Mutating an antibody Fv against an Actinomycetota glyoxalase

The target was a glyoxalase from Actinomycetota, possibly a single domain of the full protein. Its site combined a hydrophobic patch of strand and loop residues, an aspartate-rich stretch and a neighboring glycine- and proline-containing loop. All structures and binding outcomes here were computed, not measured.

Target sequence: MPSTTSSITEIGRVIIPVADQDRALAFYTEKLGLDVIADIPFGEGDRWIEVAPPGARTAVAFGPVLDGRVGVPTGVSFKTPDADALHDELAARGVDVDDVIAPPGAPRMFFFRDADSNTLHAAQEV

Starting Fv: VH: QVQLTESGPGLVAPSQSLSITCTVSGFSLTKYSVHWVRQPPGKGLEWLVVIKKDGLKFYNSALKSRLSISKDNSKSQVFLKMNSLQTDDTAMYYCARDKYFEYWGQGTTLTVSS VL: DIELTQSPATLSVTPGDSVSLSCRASQSIMFQLHWYQQKSHESPRLLIKYAFERLSGIPSRFSGSGSGTDFTLSINSVETEDFGMYFCQQSASSPRTFGGGTKLEIK

The predicted pose of the binder on its target:
Amino acid sequence: MPSTTSSITEIGRVIIPVADQDRALAFYTEKLGLDVIADIPFGEGDRWIEVAPPGARTAVAFGPVLDGRVGVPTGVSFKTPDADALHDELAARGVDVDDVIAPPGAPRMFFFRDADSNTLHAAQEV
Amino acid sequence: QVQLTESGPGLVAPSQSLSITCTVSGFSLTKYSVHWVRQPPGKGLEWLVVIKKDGLKFYNSALKSRLSISKDNSKSQVFLKMNSLQTDDTAMYYCARDKYFEYWGQGTTLTVSS
Amino acid sequence: DIELTQSPATLSVTPGDSVSLSCRASQSIMFQLHWYQQKSHESPRLLIKYAFERLSGIPSRFSGSGSGTDFTLSINSVETEDFGMYFCQQSASSPRTFGGGTKLEIK
Repeated sequence: MPSTTSSITEIGRVIIPVADQDRALAFYTEKLGLDVIADIPFGEGDRWIEVAPPGARTAVAFGPVLDGRVGVPTGVSFKTPDADALHDELAARGVDVDDVIAPPGAPRMFFFRDADSNTLHAAQEV
Repeated sequence: QVQLTESGPGLVAPSQSLSITCTVSGFSLTKYSVHWVRQPPGKGLEWLVVIKKDGLKFYNSALKSRLSISKDNSKSQVFLKMNSLQTDDTAMYYCARDKYFEYWGQGTTLTVSS
Repeated sequence: DIELTQSPATLSVTPGDSVSLSCRASQSIMFQLHWYQQKSHESPRLLIKYAFERLSGIPSRFSGSGSGTDFTLSINSVETEDFGMYFCQQSASSPRTFGGGTKLEIK
């Protein structure tokens, strides 16, 4: 083991750019089934919104709409016990999903887009 | 059978506007996105714009001010408009389906010549 | 925008040689990299989707590998029909982008 230690205990939030916070909130709660864990005022008329799976410590956050740049690769990976089942569920709810893939040396996964066309993915737990 | 067919004016003078139509068959525009891609003679491929199944649009950032896209789901047609044409807009223009382009049209040539 | 850099610009080979074409992304796109072949006066043809998944009807001598930022298209024992242009394309971000291409030509 390296001798270096860290006071970092976890990744707390991952920020996703959104053009419309209400539309984003609706997607993450209604399509993905995440819980709202914070929705608080932030600046003039803007909000800080956090969503997460039930019981999760790490959350996705969307803050004030800044430069309007959306449709980005977020790097966010959701875990699921069954990638194929989740894929079919999201497709039935109208989510823009790609086919499930099985990359060499990696779990089953699929990419999908949120309401602002940001790219996320879901990967099967190992 | 999935098919895409582009049609356009062929030859246009500089500074004018262009309209190109992609007519699709074998799938519904309410279920698939359509993209426009161009290729100048002897050069590579340049992605231009997408209109998604829900009508959301994303543009090549360098060309955004000159491009617009629309569709008519009932006529199975997608329309590309480009303003302020320049000679370097001369290219083959393709429409293609979805996020990775398994299906392409045959392309339509646009020549912008003074 | 995500830049895709293809190298080399040209590969001159004899039929029967095996080759590798490189595509490098300016930031991670995981597996969202697709490979196309384009012959003169034709529309591009999708060969490989998601870095590794060969489309139906594509010969098994074509294979793709890589993830993140570094991707490779391999052609095992090049045939005369394989000469032409090869492009990579990313679907991770809007706008979509293509690499500049690699020309595979007879030596």

Heavy- and light-chain residues are prefixed H: and L:, and target residues have no prefix. Numbering runs sequentially along each chain, not by an antibody scheme.

For binding to the target, H:K53N+L:F31Y was predicted to be beneficial. H:53, in CDR-H2, had no lasting contact as either residue. In CDR-L1, L:Y31 lay against P103 and M109 just as the phenylalanine had. Elsewhere, H:F58 reached D116 and L:S94 settled against G71, but the contacts did not show which mutation helped. This mutant became the working design.

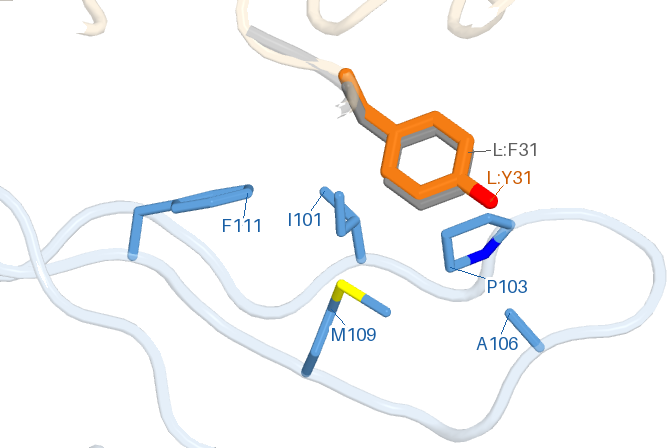
L:F31Y near P103 and M109, with the old side chain in gray, the new one in orange and target residues in blue. In every panel, a dashed line is a polar contact in that particular model; only those that persist from model to model count as bonds in the text.

In silico, H:F58E+L:S93W lowered affinity, and it was dropped. The CDR-H2 ring at H:58 had covered D116 and S117, whereas glutamate hydrogen-bonded to S117 and lost D116, whose negative charge may have repelled it. In CDR-L3, tryptophan traded the serine's hydrogen bonds to R69 and the G71 backbone for contact with V72, while keeping P73. Either change could have been responsible.

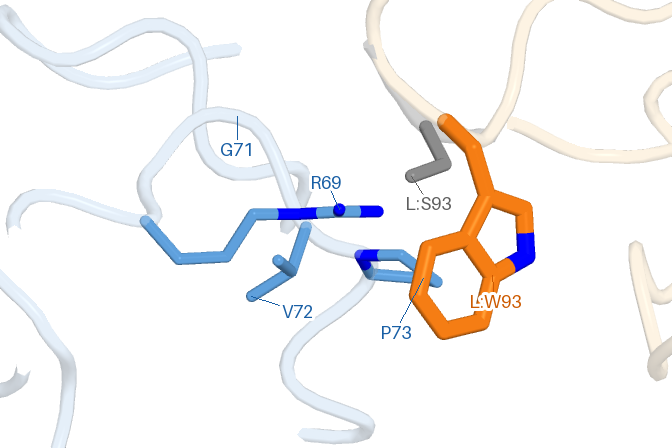
L:S93W beside R69, G71, V72 and P73.

With H:K99N+L:A92D in place, predicted binding was far weaker than for the working design. H:K99, in CDR-H3, had formed a salt bridge with D96 and a hydrogen bond to the V97 backbone. Asparagine offered only hydrogen bonds to D96 and D98. L:D92 kept the backbone bond to T119 and touched P73. Removing a positive charge and adding a negative one plausibly suited this acidic site poorly, and the pair was discarded.

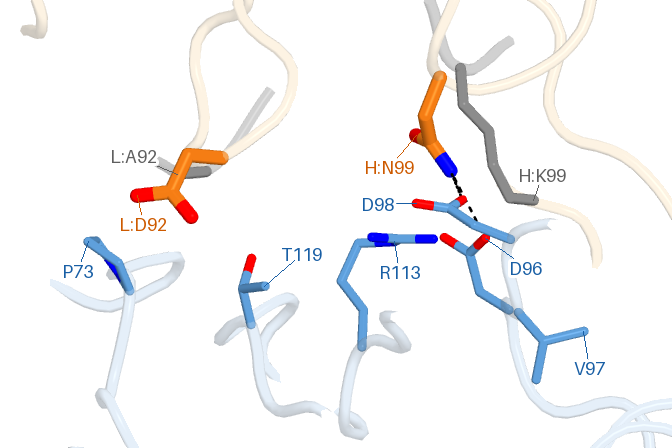
H:K99N+L:A92D with P73, D96, D98 and T119.

The L:Y50I+L:A92H mutant was modelled as a far worse binder and was also discarded. L:Y50, in CDR-L2, had hydrogen-bonded to D98 and rested against D98, I101 and F111, while L:A92 had bonded to T119 through its backbone. The mutant could not be placed reliably on the target, so no new contacts were available to explain the loss.

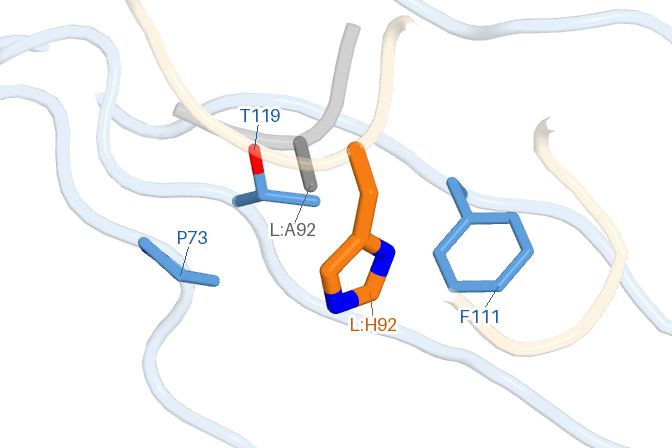
L:A92H near P73, F111 and T119.

After L:Q32L, the Fv showed a predicted gain in affinity. Both side chains touched F111 from CDR-L1, but leucine presumably made a better partner for that aromatic ring than a polar amide did. Nearby, L:Y50 moved its hydrogen bond from D98 to the D99 backbone, and H:Y100 gained contact with D99. The mutation joined the working design.

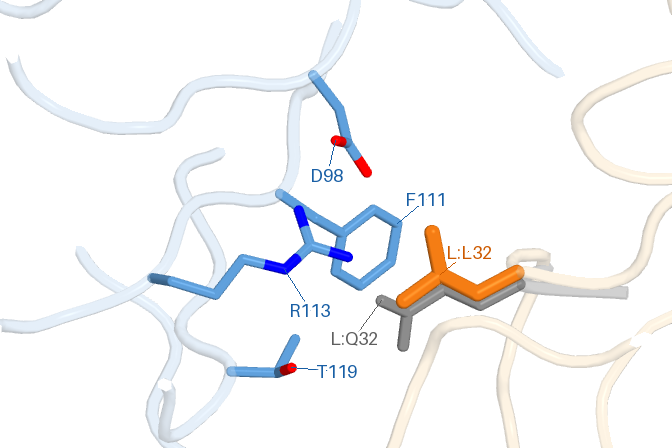
L:Q32L with D98, F111, R113 and T119.

L:Y50W was computed to be detrimental to binding and was not kept. Tryptophan still met D98 and I101, but lost the tyrosine's contact with D99, including the backbone hydrogen bond. The larger ring may have fitted poorly at this boundary between acidic and hydrophobic surface.

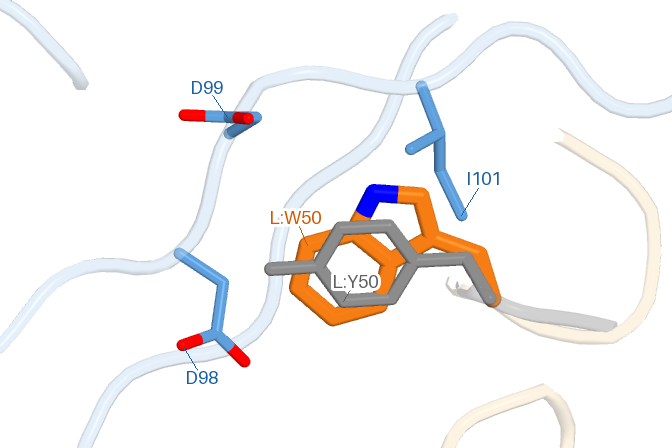
L:Y50W beside D98, D99 and I101.

In silico, L:Y31V+L:F52L sharply lowered affinity. L:Y31 had by then spanned I101, P103, M109 and F111, of which valine reached only F111. In CDR-L2, L:F52 had lain along I101, A102 and P103, whereas leucine made no stable contact. The smaller side chains apparently left much of the hydrophobic patch uncovered, and both aromatics were retained.

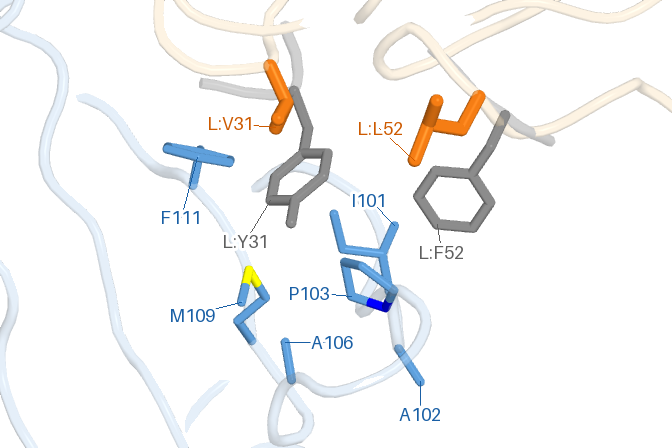
L:Y31V+L:F52L with I101, A102, P103, M109 and F111.

With L:Y31H+L:F52L, modelled binding was far weaker than for the working design, which stayed unchanged. The same aromatic contacts were at stake, but no dependable bound structure emerged. Histidine thus offered no rescue at L:31. Because this mutant and the previous one shared L:F52L, the cost could not be divided between the positions.

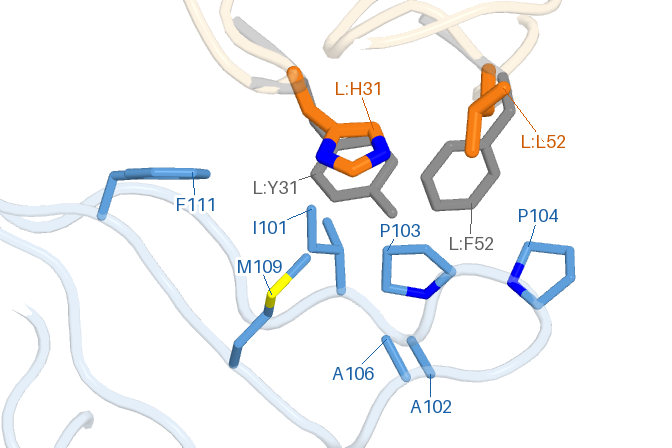
L:Y31H+L:F52L with I101, P103, P104, M109 and F111.

The L:S93W mutant was predicted to bind about as well as the working design and was not adopted. Tryptophan again gave up the hydrogen bond to the G71 backbone and leaned on V72 and P73, seemingly an even exchange. This pointed toward H:F58E as the cause of the earlier paired loss, although the background had since changed.

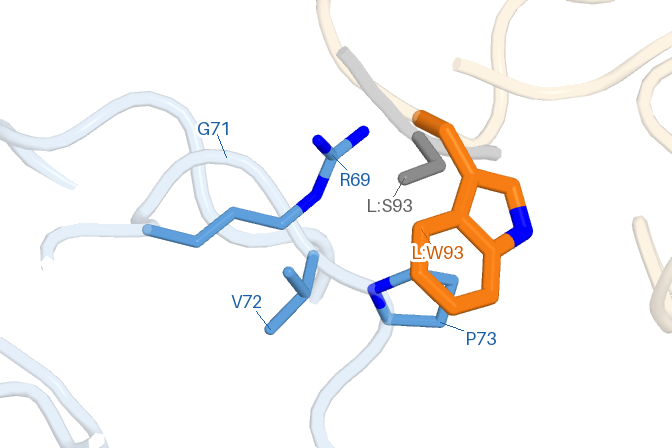
L:S93W near G71, V72 and P73.

After L:S93G+L:S94A, computed affinity rose. Glycine lost the serine's hydrogen bond and only grazed G71 and P73, while L:A94 preserved the backbone-to-backbone bond with G71. Elsewhere, L:I2 met P73, L:F52 reached P104 and L:Y50 regained its bond to D98. Smaller residues may have let CDR-L3 settle more comfortably, though neither mutation was tested alone. Both were carried forward.

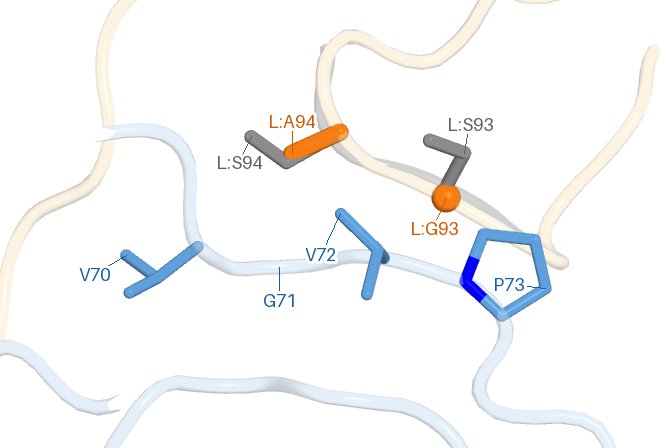
L:S93G+L:S94A beside V70, G71, V72 and P73.

For predicted binding, L:Y31K+L:L32M was strongly detrimental and was rejected. Lysine kept only P103 from the tyrosine's broad footprint, while methionine held on to F111 and added T119. L:M30 also lost H121. Replacing a ring with a charged chain over the hydrophobic patch was the likelier cause, though it was not isolated.

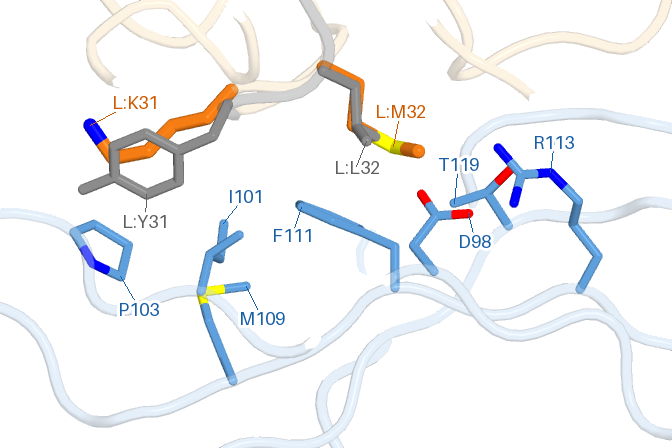
L:Y31K+L:L32M with I101, P103, M109, F111 and T119.

In silico, H:K99R+L:M30Q left affinity about the same, and the working design stood. Arginine kept the D96 salt bridge, added another to D98 and hydrogen-bonded to the V97 backbone, but sat near the like-charged R113. In CDR-L1, glutamine retained the methionine's contact with F111 and lost H121. A gain and a loss may have cancelled.

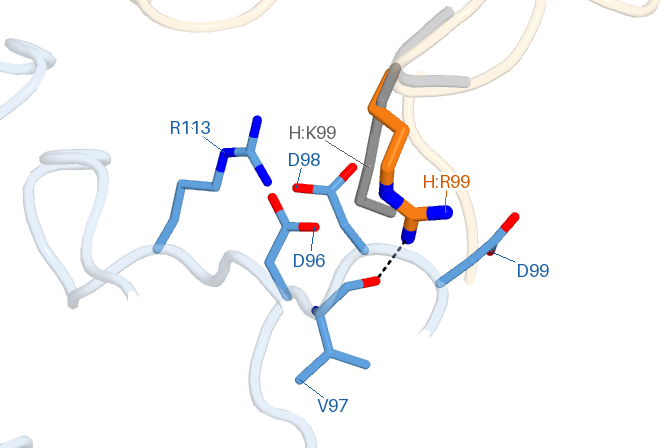
H:K99R with D96, V97, D98 and R113.

With L:Y50F+L:R96W in place, expected binding was about level with the working design, and neither mutation was kept. Phenylalanine stayed against D98 and I101 without the hydrogen bond to D98. In CDR-L3, tryptophan removed a positive charge near R113 but made no lasting contact. The ring at L:50 appeared to matter more than its hydroxyl, unless relief of that repulsion masked a loss.

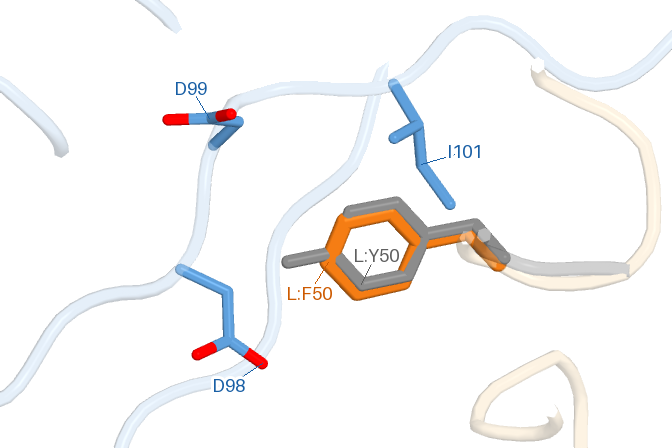
L:Y50F beside D98, D99 and I101.

The H:K99R+H:E102V+L:A51G+L:P95I mutant was predicted to be a better binder and became the working design. Where lysine had formed a salt bridge only with D96, arginine again bridged D96 and D98 and bonded to the V97 backbone, still close to R113. H:102 and L:51 had no consistent target contact before or after, and L:I95 lost the proline's faint touch on R69. The arginine offered the most visible explanation, but indirect effects of the other mutations could not be excluded.

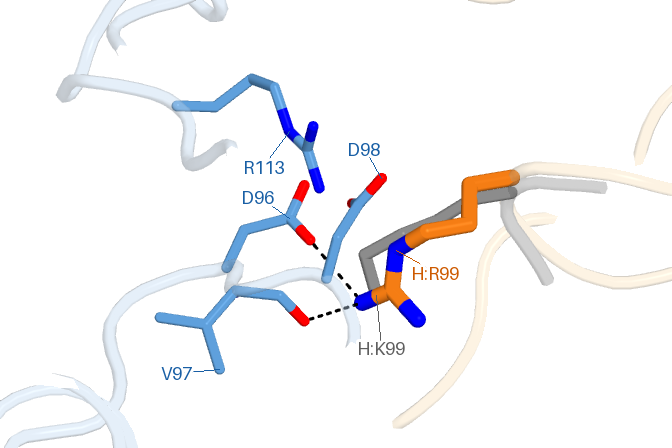
H:K99R among D96, V97, D98 and R113.

That mutant was the best design overall, with a confidently modelled interface and far stronger predicted binding than the starting Fv. It carried H:K53N+H:K99R+H:E102V+L:F31Y+L:Q32L+L:A51G+L:S93G+L:S94A+L:P95I.

Final Fv: VH: QVQLTESGPGLVAPSQSLSITCTVSGFSLTKYSVHWVRQPPGKGLEWLVVIKNDGLKFYNSALKSRLSISKDNSKSQVFLKMNSLQTDDTAMYYCARDRYFVYWGQGTTLTVSS VL: DIELTQSPATLSVTPGDSVSLSCRASQSIMYLLHWYQQKSHESPRLLIKYGFERLSGIPSRFSGSGSGTDFTLSINSVETEDFGMYFCQQSAGAIRTFGGGTKLEIK

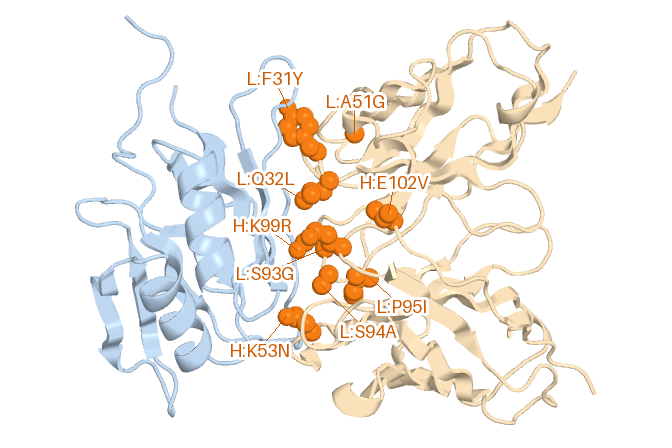
The whole final complex, with the target in pale blue, the Fv in pale orange and side chains that differ from the start as orange spheres.

Overall, the predictions favored aromatics at L:31 and L:52 over the patch formed by I101 to P104, M109 and F111, with leucine at L:32 and methionine at L:30 against F111. At the acidic stretch they favored a positive residue at H:99, arginine in the best design, alongside the retained salt bridges from H:K52 to D96 and L:K49 to D99. Tyrosine, or possibly phenylalanine, suited L:50, and phenylalanine suited H:58 against S117. Small residues at L:92 to L:94 accompanied backbone bonds to T119 and G71, although L:93 also tolerated tryptophan. The changes to avoid were tryptophan at L:50 and, on the evidence of paired mutations only, shrinking or charging the aromatics over the hydrophobic patch, removing the charge at H:99, and placing acids at H:58 or L:92.